Fitting a nanobody to a DUF448 protein from Auritidibacter

The site on this Auritidibacter DUF448 domain-containing protein poses a problem of mixed chemistry. Leucines, prolines and a tryptophan offer greasy surface, but they lie among charged and amide side chains that are comfortable in water. A binder has to cover the first kind without stranding the second.

The target sequence: MGSRLPVRTCIGCRAQQETPNLVRCACDMTADTRFVVVDWQRKLPGRGAWIHPNTQCVRRAVKSGAFHRAFRTRVNAESLRAVEAEFSKVLGELNQGQESGSKI

The starting nanobody: QVQLQESGGGLVQAGGSLRLSCAASGTSISRLYAGWYRQAPGKEREFVATISPGGDTDYADSVKGRFTISRDNAKNTVYLQMNSLKPEDTAVYYCAVSVTPNFFASNGPTYWGQGTQVTVSS

Computed backbone of the complex, before any changes:
């Protein structure tokens, strides 16, 4: 067996990636609200939905109903808009001021 | 916008200690992985330490037991306590923040500081 990290499929683009390249989202299946949240700490219980932290993958996942499929239930629509907004805010903050090609 | 301001570098004798600080502005580090990387002349930038949003830490083998990463979310600041310094620890030390634990992920943004020089003399 290899020493590879867990592999998950990004629900936006369907590419398989090791989990250090993805962000986890979770849904509280015990609550009637079925809210989806971003699990930055990777500590929320239950099944996760994994996604590349870029606006293209997040938008695709929301528009295609990928969160509903990943959680096997109709999840709260306003919470999906909140997830999209949260990704946009954090990613926008980190991309401002960064030089092109400065990845090391 | 976002800035990461490293401080605390300098010249120190082998066996000495330094504490690096990385003050962030323009984003909240509470949701981010924070890390320290270092680059010696003529070498590639290498991993030193990371701390997750949940407080879990990871270290390069070469620094385990000597270096401690920490964060203070109220001050939006990341620290690297460096003890028992060796000449091979000489490098520019960079603070970075990322939404994922892989700071080099092609699809996830990482923001890098400008670096602070640490020089350990024998």
């Amino acid at each position: 067996m290899g020493s590879r990290l867990p592999v998950r499929t990004c629900i936006g683009c369907r590419a398989q990636q090791e989990t250090p390249n993805l962000v986890r989202c979770a849904c509280d299946m015990t609550a009637d609200t079925r809210f989806v949240v971003v699990d930055w700490q990777r500590k929320l219980p239950g099944r996760g939905a994994w996604i590349h932290p870029n606006t293209q993958c997040v938008r695709r996942a929301v528009k295609s109903g990928a969160f509903h499929r990943a959680f096997r239930t109709r999840v709260n629509a306003e919470s999906l808009r909140a997830v999209e907004a949260e990704f946009s805010k954090v990613l926008g903050e980190l991309n401002q001021g960064q030089e092109s090609g400065s990845k090391i | 916008q976002v800035q990461l301001q490293e401080s605390g570098g300098g010249l120190v004798q082998a066996g000495g200690s330094l504490r690096l600080s990385c003050a962030a502005s323009g984003t909240s580090i509470s949701r981010l992985y924070a890390g320290w990387y270092r680059q010696a002349p003529g070498k590639e930038r290498e991993f030193v330490a990371t701390i997750s949003p949940g407080g879990d830490t990871d270290y390069a083998d070469s620094v385990k037991g000597r270096f401690t990463i920490s964060r203070d979310n109220a001050k939006n600041t990341v620290y690297l306590q460096m003890n028992s310094l060796k000449p091979e620890d000489t490098a520019v030390y960079y603070c970075a923040v990322s939404v994922t634990p892989n700071f080099f992920a092609s699809n996830g943004p990482t923001y890098w500081g400008q670096g602070t020089q640490v020089t350990v003399s024998s």

All structures and binding effects here are computed estimates, which only experiments could confirm. Residues are numbered sequentially along each chain, without an antibody numbering scheme.

At the start, the binder's CDR1 loop lies against the target's Trp40 and the helix bearing Glu93 and Leu94. CDR2 meets target Trp40, Gln41 and Lys43, while CDR3 stretches from target Pro20 and Asn21 across Pro53 to Leu91 and beyond. Each mutant is made from the running best and compared with it.

The first mutant pairs D56Y in CDR2 with F104L in CDR3. Binder Asp56 only grazes target Lys43, and Phe104 has no steady partner. The mutant is predicted to bind better and becomes the running best. Neither new side chain makes a lasting contact, but the interface shifts. Binder Ser30 gains a backbone hydrogen bond to target Gln41, while hydrogen bonds to target Lys43 and Pro20 disappear, as does binder Val99's packing on target Trp40. These changes do not clearly explain the gain, and neither swap can take the credit alone.

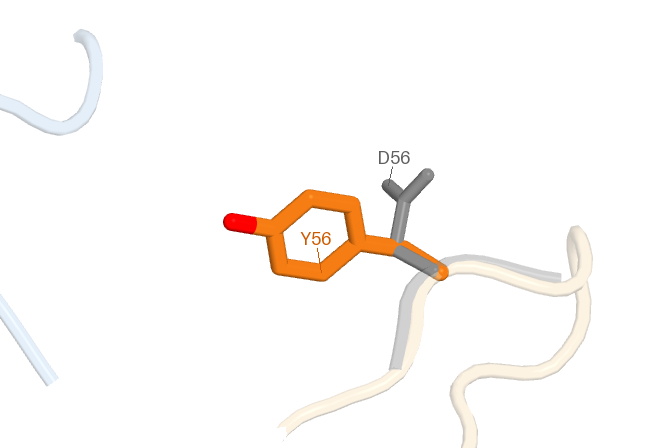
D56Y, with the old binder laid onto the new pose and the old side chain gray and the new one orange; target residues, blue in these close-ups, are too distant to appear here. Only one of the repeated predictions is pictured each time, with dashes for its possible hydrogen bonds; the text counts only contacts that most of the models share.

Next come R31Q and L32F, neighbors in CDR1. Binder Arg31 rests on target Trp40 and Val90, close to the like charge of Lys89, and binder Leu32 sits against target Leu94. Predicted affinity falls sharply, and the model cannot place the mutant with confidence. Glutamine may lack arginine's reach and charge, or phenylalanine may crowd a spot suited to leucine.

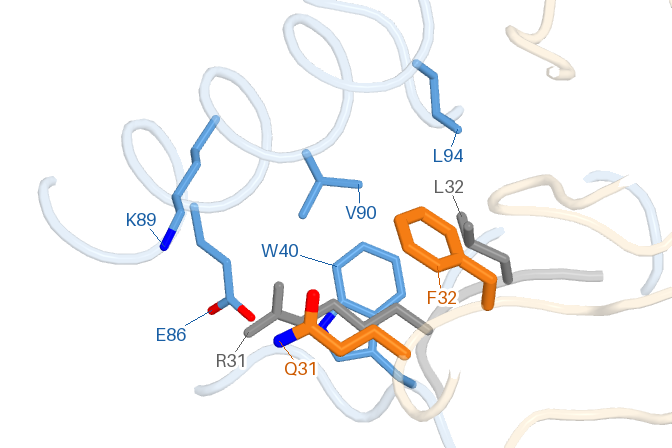
R31Q and L32F, with target Trp40, Glu86, Lys89, Val90 and Leu94.

Another mutant combines G26D in CDR1 with D58S in CDR2. Binder Gly26 brushes target Glu93, and binder Asp58 lies against target Met1. The pair is predicted to be very harmful, with no reliable pose. A new carboxylate beside Glu93 could be repelled, though shortening residue 58 may also matter.

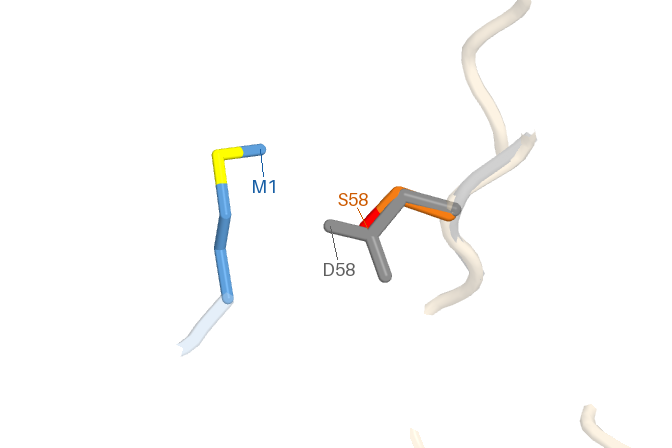
D58S near target Met1, with the mutant laid onto the earlier design's pose.

G108L adds a branched hydrocarbon side chain to CDR3, where binder Gly108 has no steady contact with the target. The modelled interaction gets much weaker, and no convincing complex emerges. With no pose to inspect, the cause is unclear, although leucine may simply suit these surroundings poorly.

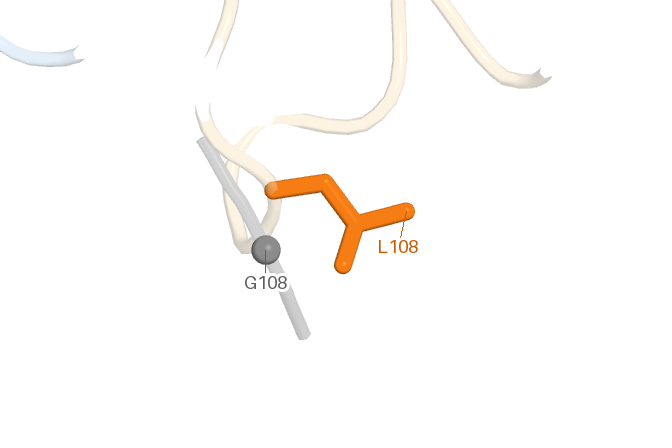
G108L, with no target residue close enough to be drawn.

T27H and P101M alter two loops at once. Binder Thr27, in CDR1, packs against target Glu93 and hydrogen-bonds to it, while binder Pro101, in CDR3, rests on target Pro20. By the model, this mutant is far less likely to bind, and its position is uncertain. Histidine may not reproduce threonine's short-range hydrogen bond, and methionine gives up a ring that probably stiffens the loop. Either could be responsible.

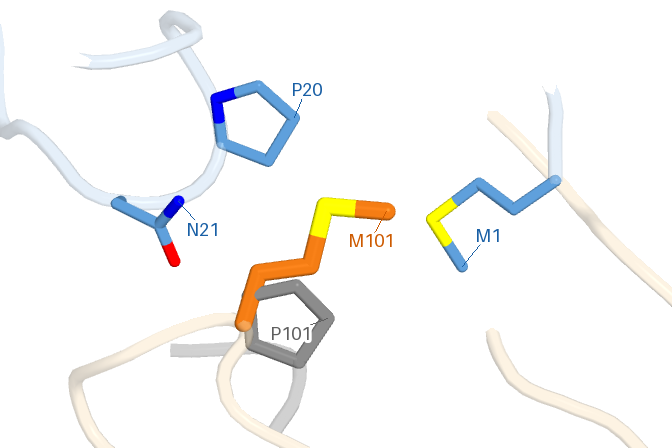
P101M with target Met1, Pro20 and Asn21, the mutant laid onto the earlier design's pose.

The next swaps are G54P in CDR2 and Y111R at the end of CDR3. Binder Gly54 just reaches target Gln41, and binder Tyr111 lies on target Gly97 and Gln98. The mutant is predicted to bind much worse, despite several new contacts. Pro54 packs on target Gln41 and Arg42, Arg111 hydrogen-bonds to the backbone of target Gln96, and both Arg111 and binder Val2 meet target Leu94. The contacts do not explain the loss, though proline might strain the CDR2 turn.

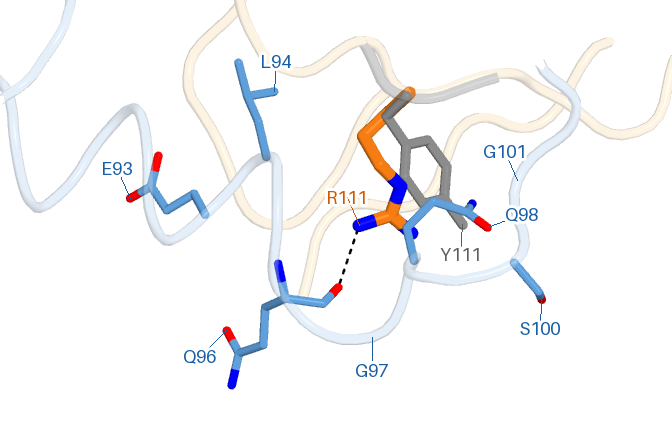
Y111R, with target residues including Glu93, Leu94, Gln96, Gly97 and Gln98.

R31Y changes only the CDR1 arginine that lies over target Trp40 and Val90, near Lys89. Predicted affinity decreases steeply, and the model finds no pose it trusts. Removing a positive charge near a lysine might seem attractive, but the same target helix also carries Glu86 and Glu93. A flexible, positive side chain plausibly suits that mixture better than a neutral ring.

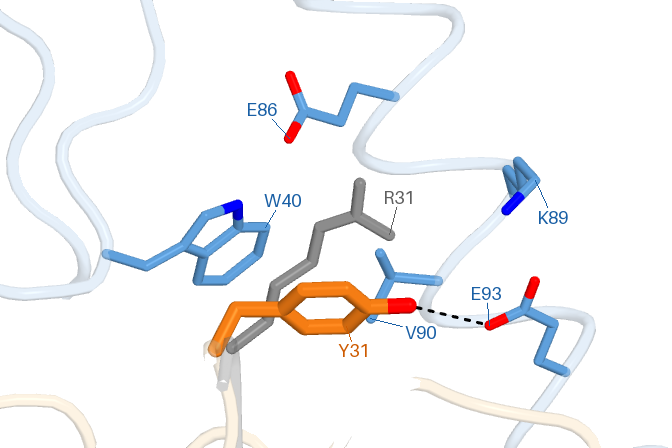
R31Y, with target Trp40, Glu86, Lys89, Val90 and Glu93.

S98V and Y111E sit at opposite ends of CDR3. Binder Ser98 makes glancing contact with target Leu94, and Tyr111 covers target Gly97 and Gln98. Together the swaps are predicted to be severely harmful, leaving the complex poorly defined. Valine may crowd the base of the loop, or glutamate may be unwelcome near the target's acidic residues. Both mutants lacking Tyr111 fare badly, but each carries a second swap that could be the cause.

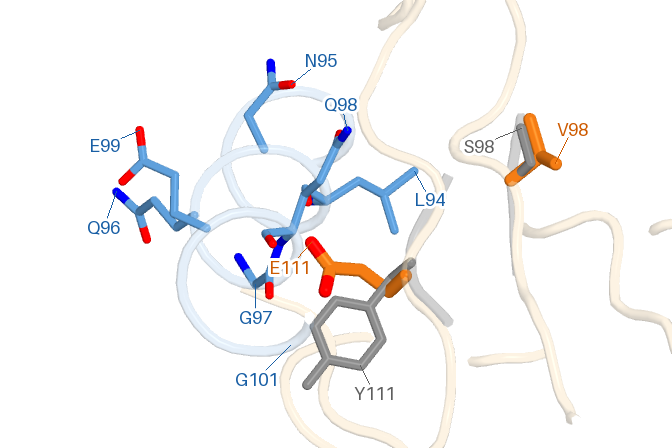
Y111E and S98V laid onto the earlier design's pose, with target residues including Leu94, Gly97, Gln98 and Glu99.

T110V replaces a hydroxyl with a methyl group in CDR3, where binder Thr110 lightly touches target Gln98. The modelled interaction gets stronger, and Val110 joins the running best. Its contact with Gln98 is just as faint, so the interface offers no explanation. Valine favors an extended backbone and might help settle the base of the loop.

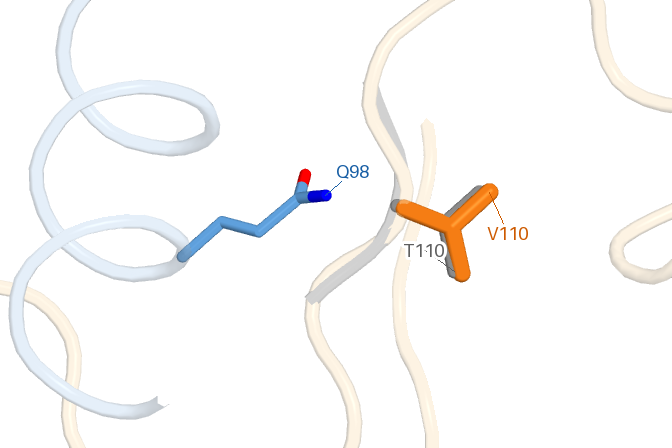
T110V beside target Gln98.

T27Y and Y33F both fall in CDR1. Binder Thr27 holds its hydrogen bond to target Glu93, and binder Tyr33 skims target Pro20 and Arg42. The mutant is predicted to bind far worse and cannot be placed reliably. Tyrosine, like histidine, may be too bulky to stand in for Thr27, but the hydroxyl removed from residue 33 could matter too.

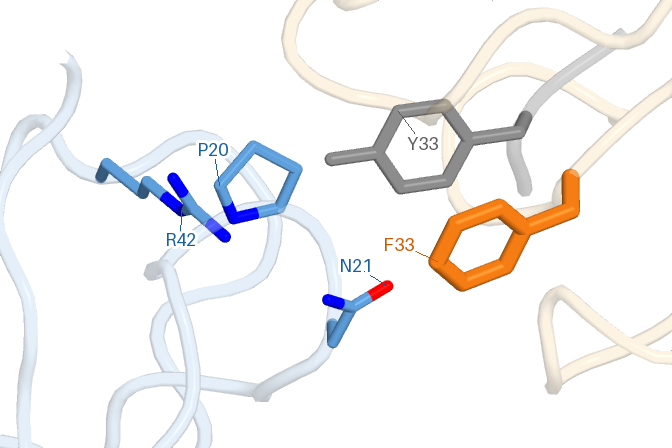
Y33F, with target Pro20, Asn21 and Arg42.

G108Y returns to the CDR3 glycine, which still has no steady target partner. Predicted affinity increases, and this mutant becomes the running best. Tyr108 packs on target Pro53 and hydrogen-bonds to target Asn54. Elsewhere, binder Tyr33 settles onto target Pro20, while binder Pro109 loses contact with target Leu91. Given leucine's result, bulk alone seems insufficient. A flat ring with a polar tip probably suits the proline and its neighboring amide, though leucine was tested before Val110 was present.

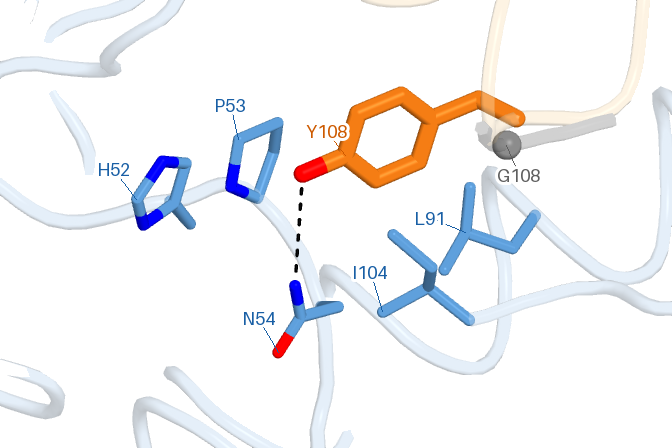
G108Y, with target His52, Pro53, Asn54, Leu91 and Ile104.

P53Q changes the binder's own Pro53, a CDR2 residue resting on target Trp40 and Gln41. The swap is predicted to be harmless but no help, and it is not kept. Glutamine packs on the same two residues, although binder Ser30 loses its backbone hydrogen bond to Gln41. This contact apparently does not require a proline ring.

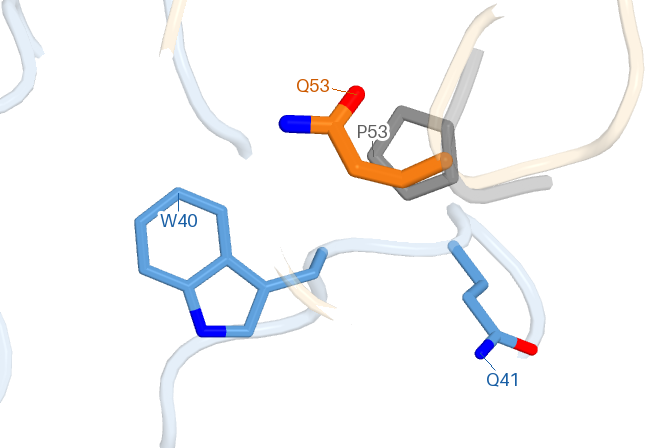
P53Q on the binder, with target Trp40 and Gln41.

R31W puts a large aromatic side chain into CDR1. In the current running best, binder Arg31 forms a salt bridge with target Glu93 as well as lying on Trp40 and Val90, near Lys89. The mutant is less likely to bind, by the model. It adopts a different pose, with Trp31 against target Ala26, Cys27, Asp28, Val37, Leu44 and Pro45. Glutamine, tyrosine and tryptophan all lack the positive charge, which suggests that arginine helps hold the nanobody at this site.

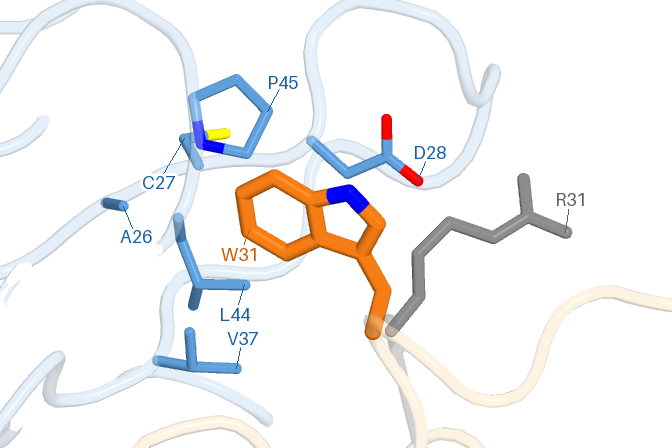
R31W with target Ala26, Cys27, Asp28, Val37, Leu44 and Pro45, the old binder laid onto the new pose.

N107K adds a charge to CDR3 at binder Asn107, which began against target His52 but now has no steady contact. Predicted affinity is about the same, so the running best stands. Lysine finds no partner either and probably stays in the solvent.

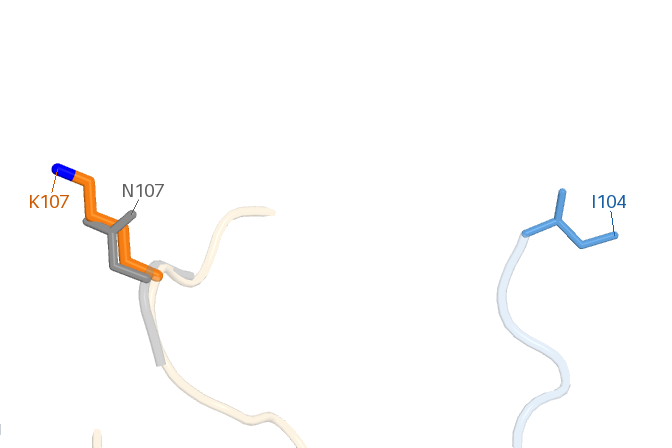
N107K near target Ile104.

Y56N in CDR2 is paired with N107S in CDR3. Binder Tyr56 grazes target Leu5, and Asn107 remains unpartnered. The modelled interaction is essentially unchanged, and the swaps are not carried forward. Neither new residue holds a contact, and the result suggests that the ring at position 56 is dispensable in this design.

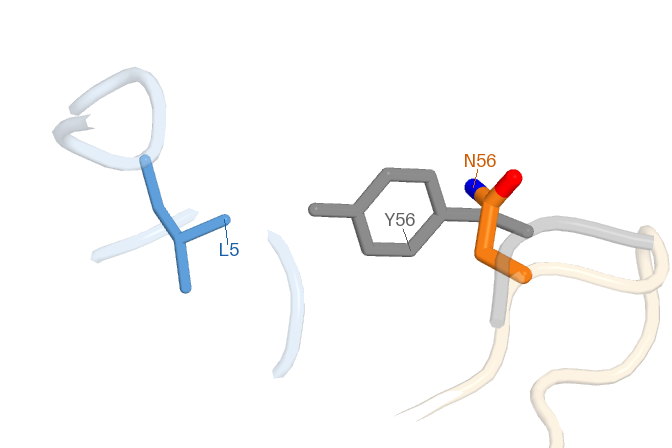
Y56N near target Leu5.

Y33M replaces the CDR1 tyrosine that now packs on target Pro20. The swap is predicted to be very harmful, and no dependable pose remains. Aromatic rings stack well on proline, and flexible methionine may be a poor substitute. Since the earlier mutant containing Phe33 also fared badly, the whole tyrosine side chain may matter, though that mutant changed Thr27 too.

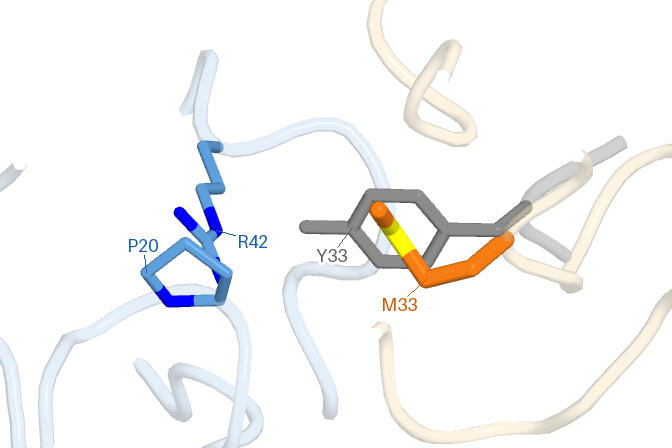
Y33M, with target Pro20 and Arg42.

Y56K in CDR2 comes with V97Y at the start of CDR3. Binder Tyr56 only brushes target Leu5, and binder Val97 does the same to target Leu94. By the model, the mutant is much less likely to bind, with no settled placement. Position 56 tolerated asparagine, so crowding by Tyr97 at the loop's base is a reasonable suspect, but the new lysine charge cannot be ruled out.

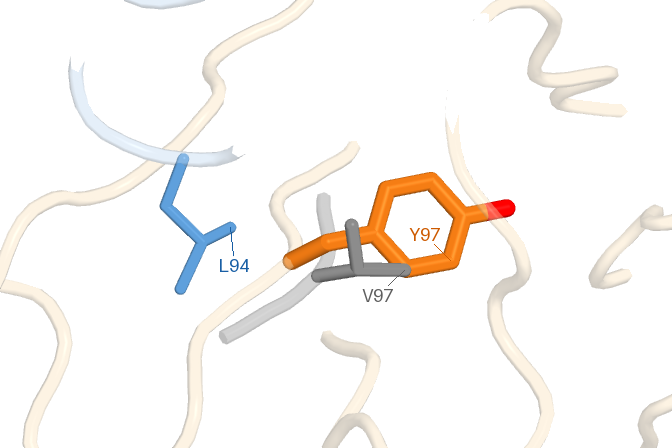
V97Y beside target Leu94.

The best design overall is the one reached with G108Y, carrying D56Y, F104L, G108Y and T110V. It is predicted to bind far better than the starting nanobody, and the model is confident in its interface.

Its sequence: QVQLQESGGGLVQAGGSLRLSCAASGTSISRLYAGWYRQAPGKEREFVATISPGGYTDYADSVKGRFTISRDNAKNTVYLQMNSLKPEDTAVYYCAVSVTPNFLASNYPVYWGQGTQVTVSS

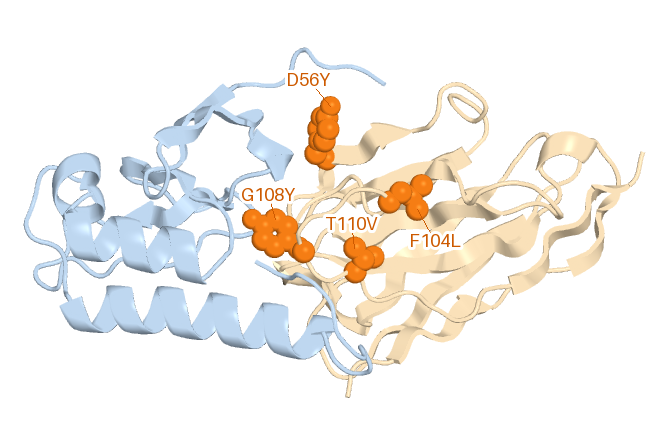
The final complex, with the target pale blue, the binder pale orange and the side chains that differ from the start as orange spheres.

For this target, the predictions favor a long, positive side chain at binder position 31, where arginine covers target Trp40 and Val90 and pairs with Glu93. They favor tyrosine at 33 against target Pro20, and tyrosine at 108 for target Pro53 and Asn54. Small, polar Thr27 also seems worth keeping for its hydrogen bond to target Glu93, though it was never changed alone.

Compact nonpolar binder residues supply much of the remaining modelled packing: Leu32 and Pro109 on target Leu94, Val99 on target Trp40, Pro53 and Leu91, and Pro101 on target Pro20. Valine is preferred to threonine at binder position 110, while positions 53, 56 and 107 accept some polar substitutes.

The predictions argue against aromatic residues at binder position 31, methionine at 33 and leucine at 108. More tentatively, since these swaps came in pairs, they discourage extra bulk at 27, 32, 97 and 98, an acid at 26, proline at 54 and charged residues at 111.